Q: The target is Protein required for attachment to host cells, from Rhodobacterales, and the binder is a 65-residue minibinder.

Target sequence: MKPVRTLVLIANEKEARLLMNDGAGKGLAELSHFDKATETRYADTPGRSQAAPGAARHGYERPTSEREQNREAFARDVLKITGDAWAAGGYDRFVLSAPPAMLGALRDAMPADLGHALAFDLNKDLLGVAVADLPRHFEDVIVF

Starting binder: MEGLSKEELEALAEEYTKELKKKTKEEYELLENRDDPENRKKYDEVKKEIQEINKKRSEVLKALQ

Co-folded model of the target and the binder:
Amino acid sequence: MKPVRTLVLIANEKEARLLMNDGAGKGLAELSHFDKATETRYADTPGRSQAAPGAARHGYERPTSEREQNREAFARDVLKITGDAWAAGGYDRFVLSAPPAMLGALRDAMPADLGHALAFDLNKDLLGVAVADLPRHFEDVIVF
Amino acid sequence: MEGLSKEELEALAEEYTKELKKKTKEEYELLENRDDPENRKKYDEVKKEIQEINKKRSEVLKALQ
């Protein structure tokens, strides 16, 4: 009898944790933790003085559109790492938790293999929850 | 969305969530016993149901956003 192996993704718009359960009684083990709050790089400085200074007006920027683009970009980054782990790990099920807007972005960008594997999702931001406390949030879908 | 009120959408989301939890429990049990060929056939059917429920639930949850 082979254990049921579950890949678990916990994400919000700023952070993600990828974890796994290797069967009953094994709890959760963290595979990776990554974070969008990594400093926005200053662009390399060459050419700043050669820029067109008269282009003082880039006009109006829309914070909502930029926020949405950043969310979508982070979702794609998270899903790439998750998909690589899924392909390599021999998992049977995938489970996901994220707040509403991020969950939507993740589902919209999800590759077909992860989407087919998705057993359940939670509409919660669990990044603040210690690993030891995570299992109770998934009691309906994972045997720890 | 298709003329459904917020209350109707919330009721649908709740119903799909209940169905999904029931089916994911069935899926887990079939996976634990996957050596039985009959369970593998049932697993394929249950997995298709989960995918359909996930799709419908996702649409309702988006409409509530």
């Amino acid at each position: 009898m082979k254990p049921v192996r579950t890949l678990v993704l916990i994400a919000n718009e700023k952070e993600a944790r990828l974890l796994m359960n290797d069967g009953a009684g094994k709890g959760l083990a963290e595979l990776s933790h990554f974070d969008k709050a990594t400093e926005t790089r200053y662009a390399d400085t060459p050419g700043r003085s050669q820029a067109a200074p008269g282009a003082a007006r880039h006009g109006y920027e829309r914070p909502t559109s930029e926020r949405e683009q950043n969310r979508e970009a982070f979702a794609r980054d998270v899903l790439k790492i998750t998909g690589d782990a899924w392909a390599a790990g021999g998992y049977d099920r995938f489970v996901l938790s994220a707040p509403p807007a991020m969950l939507g972005a993740l589902r919209d960008a999800m590759p077909a293999d992860l989407g087919h594997a998705l057993a359940f999702d939670l509409n919660k931001d669990l990044l603040g929850v210690a690993v030891a406390d995570l299992p109770r949030h998934f009691e309906d879908v994972i045997v720890f | 969305m298709e003329g459904l009120s917020k209350e109707e959408l919330e009721a649908l989301a709740e119903e799909y969530t209940k169905e999904l939890k029931k089916k994911t429990k069935e899926e887990y049990e079939l996976l634990e016993n996957r050596d039985d060929p009959e369970n593998r056939k049932k697993y394929d059917e249950v997995k298709k149901e989960i995918q359909e429920i996930n799709k419908k639930r996702s649409e309702v949850l988006k409409a509530l956003q």

How does this design sit on the target?

A: Every structure and binding effect here is a computed prediction, not a measurement. On the binder's first helix, T17, L20 and K21 gather around target F120, while Y28 and L31 cover target V4. In the following loop, binder R34 pairs with target D92. The second helix hydrogen-bonds to the target's backbone between H116 and D121.

Q: Binder K55, on the second helix, has no lasting contact with the target. Does K55A cost us any binding?

A: No, predicted binding holds. Alanine makes no lasting contact either, so this side chain probably matters little to the interface. The starting design remains the current lead.

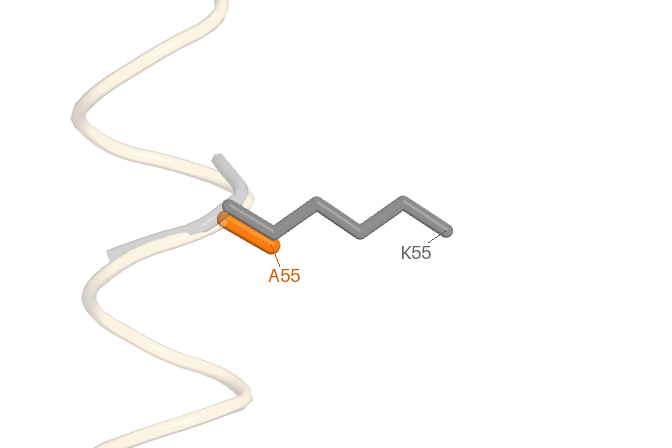
K55A, with no target residue near enough to draw; close-ups show old side chains in gray, new ones in orange and target residues in blue. These views use one predicted model apiece and draw its polar contacts as dashes; the text goes by what most predictions agree on, which may be fewer bonds.

Q: Binder N54 hydrogen-bonds to the backbone of target L118. Does binding rise after N54H?

A: Yes, it is predicted to rise sharply. Histidine keeps the bond and also rests against target L118, so its ring plausibly adds packing without giving up a polar partner. Some first-helix contacts also rearrange. This candidate becomes the current lead.

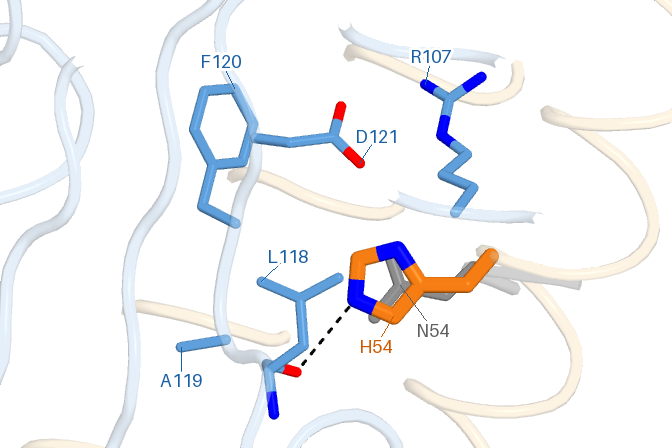
N54H beside target R107 and L118 through D121.

Q: Binder L20 lies against target F120, E32 grazes target M1 and V4, and K47 bonds to the backbone of target H116 and A117. Are L20I, E32Q and K47R together likely to harm binding?

A: Yes, the predicted harm is large. I20 keeps its partner and Q32 meets target M1, but R47 bonds to the backbone of target D92 instead. Binder H54 and R57 lose their bonds to the target backbone too. The second helix may be loosened, though no single mutation can be blamed.

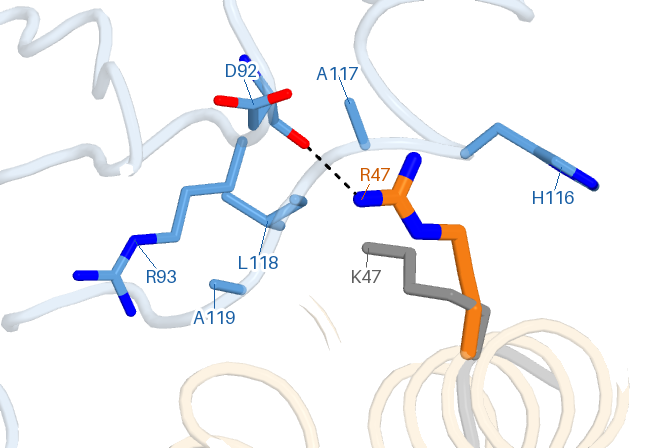
K47R with target D92, R93 and H116 through A119.

Q: Binder T17 now only brushes target F120, while R34 forms a salt bridge with target D92 and bonds to the backbone of target K2 and P3. Does the candidate with T17F and R34D bind less well than the current lead?

A: Yes, far less well in the prediction. F17 gains packing with target F120 and L122, but D34 hardly reaches target K2. Losing arginine's bonds and putting an acid near target D92 probably outweighs the gain, although the two changes are not separated.

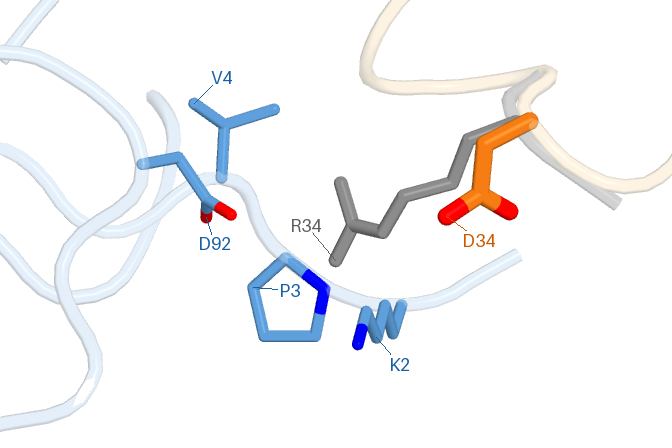
R34D near target K2, P3, V4 and D92.

Q: Binder Y28 leans on target V4 and R93, E32 skims target M1 and V4, and R57 holds target D121 by a salt bridge and a bond to its backbone. Do Y28M, E32Q and R57E cost us anything?

A: Yes, much of the predicted binding is lost. M28 keeps only target V4, and Q32 stays peripheral. E57 pairs with target R107 but brings a negative charge close to target D121. Both that repulsion and the missing aromatic ring may contribute.

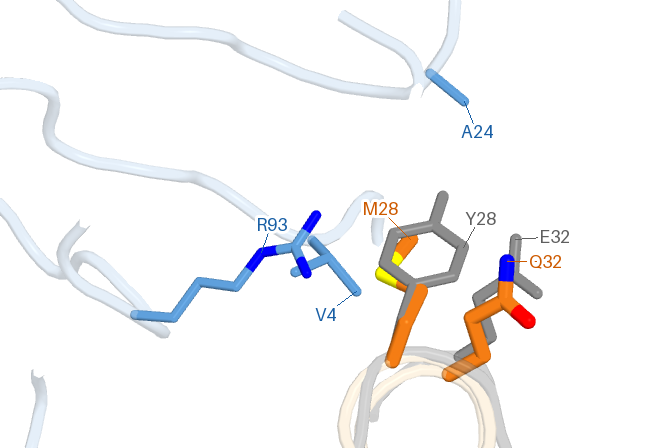
Y28M and E32Q with target V4, A24 and R93.

Q: Take E32Q alone, where the binder's glutamate grazes target M1 and V4. Does binding rise?

A: No, computed binding stays about flat. Q32 settles against target M1, and its backbone bonds to that of target K2. Contacts with a probably flexible chain end may be worth little. The current lead still carries only N54H.

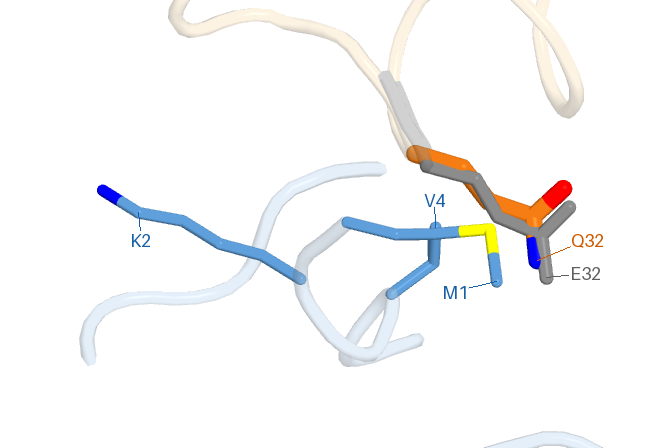
E32Q beside target M1, K2 and V4.

Q: Binder R57 pairs with target D121, and S58 just reaches target R107. Are R57Y and S58T likely to be harmful?

A: Yes, they are expected to be very harmful. T58 hydrogen-bonds to target R107, but Y57 merely lies against target D121. The likeliest explanation is that neutral tyrosine cannot replace the salt bridge, though threonine may share the blame.

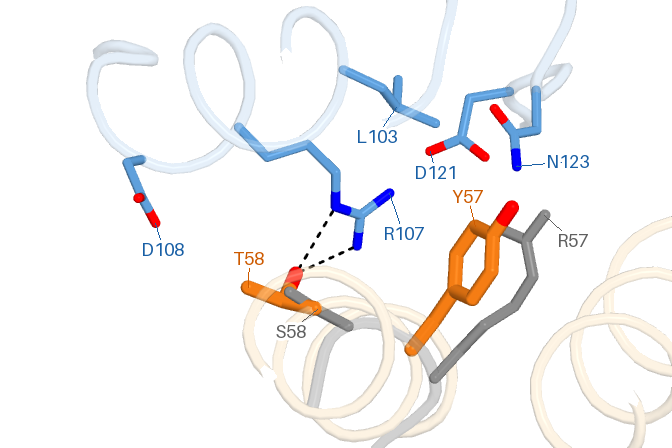
R57Y and S58T among target L103, R107, D108, D121 and N123.

Q: Binder T24 sits among target A119, V141 and I142, bonding to the alanine's backbone, while binder L61 has no stable partner. Does the candidate with T24V and L61Q bind less well?

A: No, it is predicted to bind better, and both mutations join the current lead. V24 gives up the hydrogen bond but adds target F120 to its neighbors, and Q61 finds no stable partner. Valine is threonine's size and fully nonpolar, which plausibly suits this greasy patch, though its effect is not isolated.

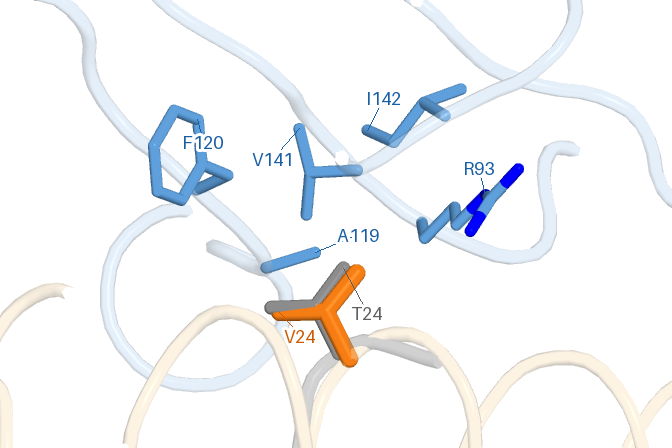
T24V with target R93, A119, F120, V141 and I142.

Q: Binder V24 occupies that patch, R34 pairs with target D92, and H54 now bonds to the backbone of target L118 and A119. Do V24L, R34V and H54V cost us binding?

A: Yes, the modelled loss is large. L24 retains only target A119 and I142, V34 loses hold of the target, and V54 packs without hydrogen bonds. Nonpolar side chains cannot supply the lost polar links, and leucine may also fit poorly.

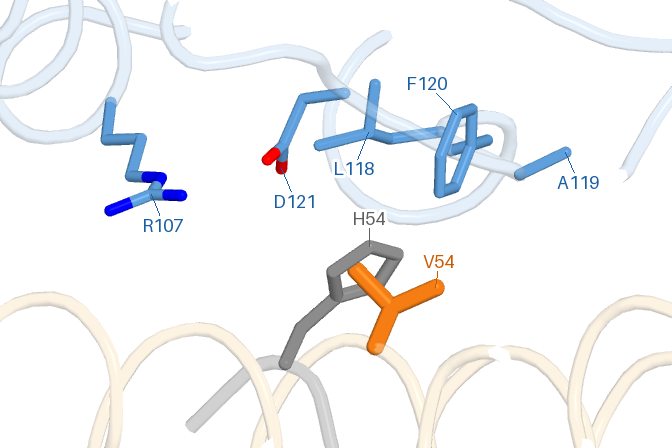
H54V beside target R107 and L118 through D121.

Q: Binder L20 contacts target F120, E27 brushes target R93 and A119, and R57 bridges to target D121. Does binding rise after L20I, E27M and R57E?

A: No, predicted binding falls steeply. The binder cannot be placed reliably, so there are no contacts to explain the result. Repulsion between binder E57 and target D121 is only a possibility.

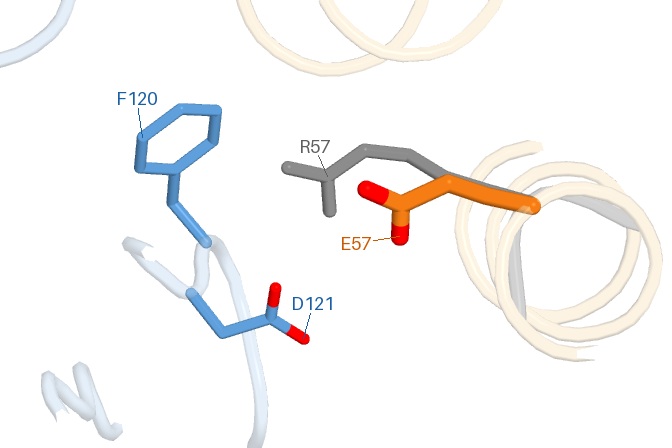
R57E laid onto the earlier design's pose, with target F120 and D121.

Q: Binder E32 skims target M1 and V4, Q51 touches and hydrogen-bonds to target H116, and S58 grazes target R107. Are E32Q, Q51M and S58A likely to be harmful?

A: No, they are predicted to help, and all three enter the current lead. Q32 engages target M1 and K2, M51 lies along target H116, and A58 meets target R107, to which binder Q61 now bonds. E32Q alone is about neutral in an earlier candidate, so nonpolar packing at 51 or 58 may be responsible, but the credit cannot be divided.

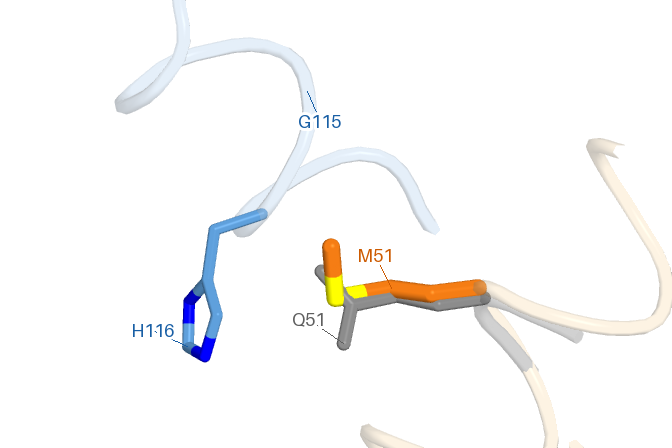
Q51M beside target G115 and H116.

Q: Binder V24 nestles in the patch around target V141, E27 just reaches target A119, and R57 holds target D121. Does the candidate with V24M, E27L and R57Y bind less well?

A: Yes, less well by prediction, and in a different pose. M24 now meets target L31 and S32, L27 meets target I81, and Y57 bonds to target D22. The move suggests that these side chains together no longer suit the original site.

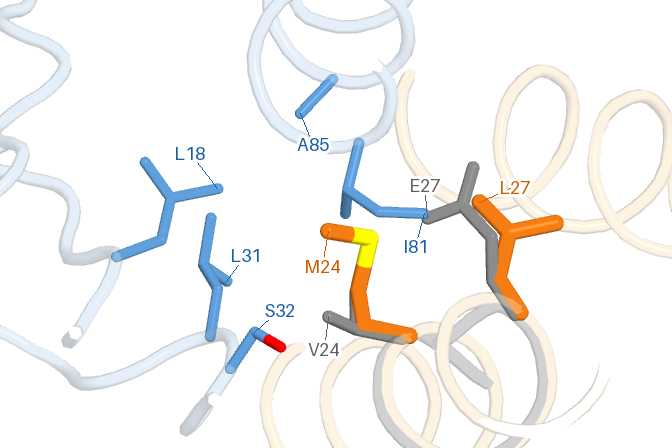
V24M and E27L with target L18, L31, S32, I81 and A85, the old binder laid onto the new pose.

Q: Binder M51 rests on target H116. Does M51L cost us anything?

A: No, modelled binding holds. Leucine rests on the same histidine, so either nonpolar side chain seems to serve. The current lead keeps M51.

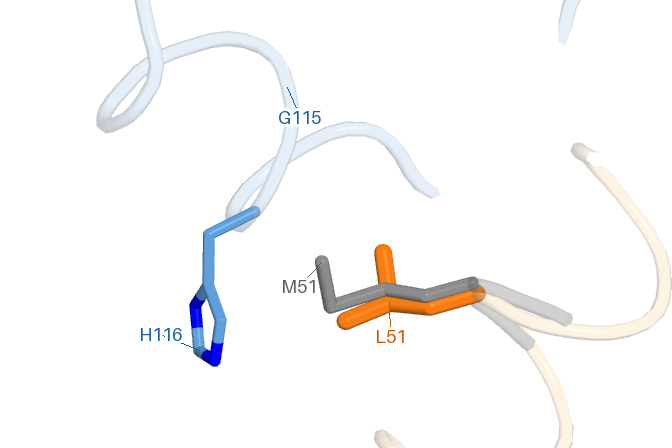
M51L beside target G115 and H116.

Q: Binder R34 engages target K2, P3 and D92, and K47 bonds to the backbone of target H116, A117 and L118. Does binding rise after R34H and K47Q?

A: No, it is predicted to fall. H34 makes no lasting contact, and Q47 keeps only the bond to target H116. Both replacements probably lack the reach and positive charge these sites favor, though their shares are unknown.

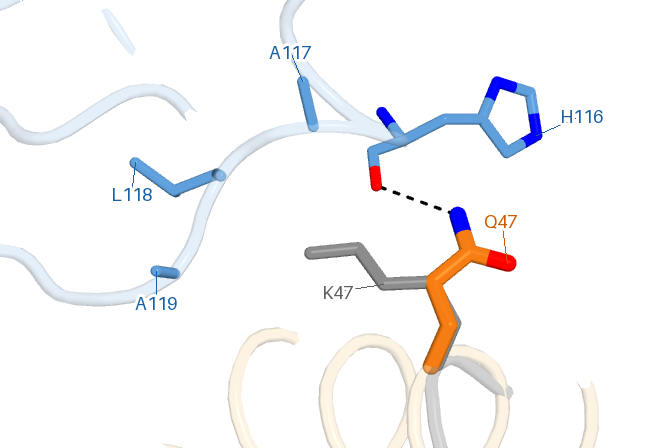
K47Q with target H116 through A119.

Q: Binder V24 touches target A119, F120, V141 and I142. Is V24W likely to be harmful?

A: Yes, severely so in the prediction. Tryptophan trades target F120 for target R93, and binder K21 and K25 lose contacts with target D140. The large ring probably overfills the patch and disturbs the first helix's fit.

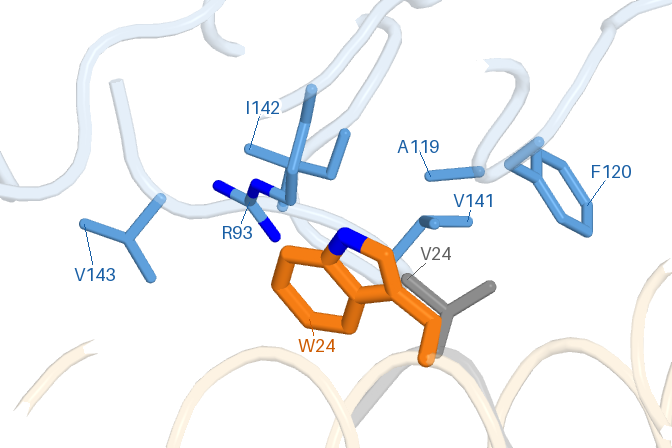
V24W among target R93, A119, F120 and V141 through V143.

Q: Binder L31 lies against target V4 and D92, and the terminal Q65 bonds to the backbone of target P100. Does the candidate with L31F and Q65E bind less well?

A: Yes, it is computed to bind less well. F31 keeps the same neighbors, but E65 loses the bond, the pose shifts, and binder R34 loses its links to target P3 and D92. The bulkier ring may displace the loop, although Q65E could also contribute.

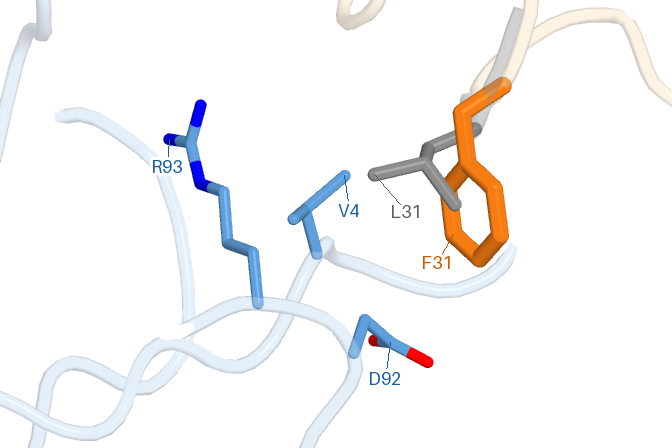
L31F beside target V4, D92 and R93.

Q: Which design comes out best overall?

A: The one carrying T24V, E32Q, Q51M, N54H, S58A and L61Q. It is predicted to bind far better than the start, with a confidently modelled interface.

Final binder: MEGLSKEELEALAEEYTKELKKKVKEEYELLQNRDDPENRKKYDEVKKEIMEIHKKRAEVQKALQ

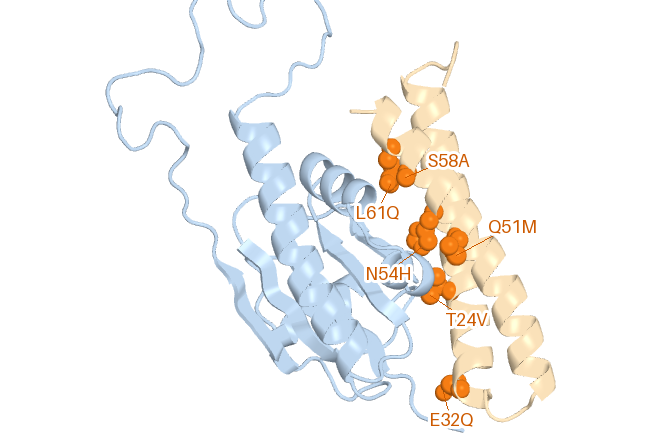
The whole final complex, with the target in pale blue, the binder in pale orange and side chains that differ from the start as orange spheres.

Q: What does this target want from a binder?

A: The predictions favor snug nonpolar packing on the first helix and hydrogen bonds to the target backbone on the second. Histidine at binder position 54, which both packs and bonds, has the clearest support. At 24 they favor a compact valine against target A119, F120, V141 and I142, and strongly disfavor tryptophan.

Less directly, combined mutations point to long, positive side chains: R34 for target D92, K47 for the backbone around target H116, and R57 for target D121. Methionine or leucine at 51 and alanine at 58 appear to suit target H116 and R107, and binder Y28 and L31 seem worth keeping over target V4. The predictions argue against acids at 34 or 57, extra bulk at 24 and possibly 31, and trading the polar anchors for packing alone.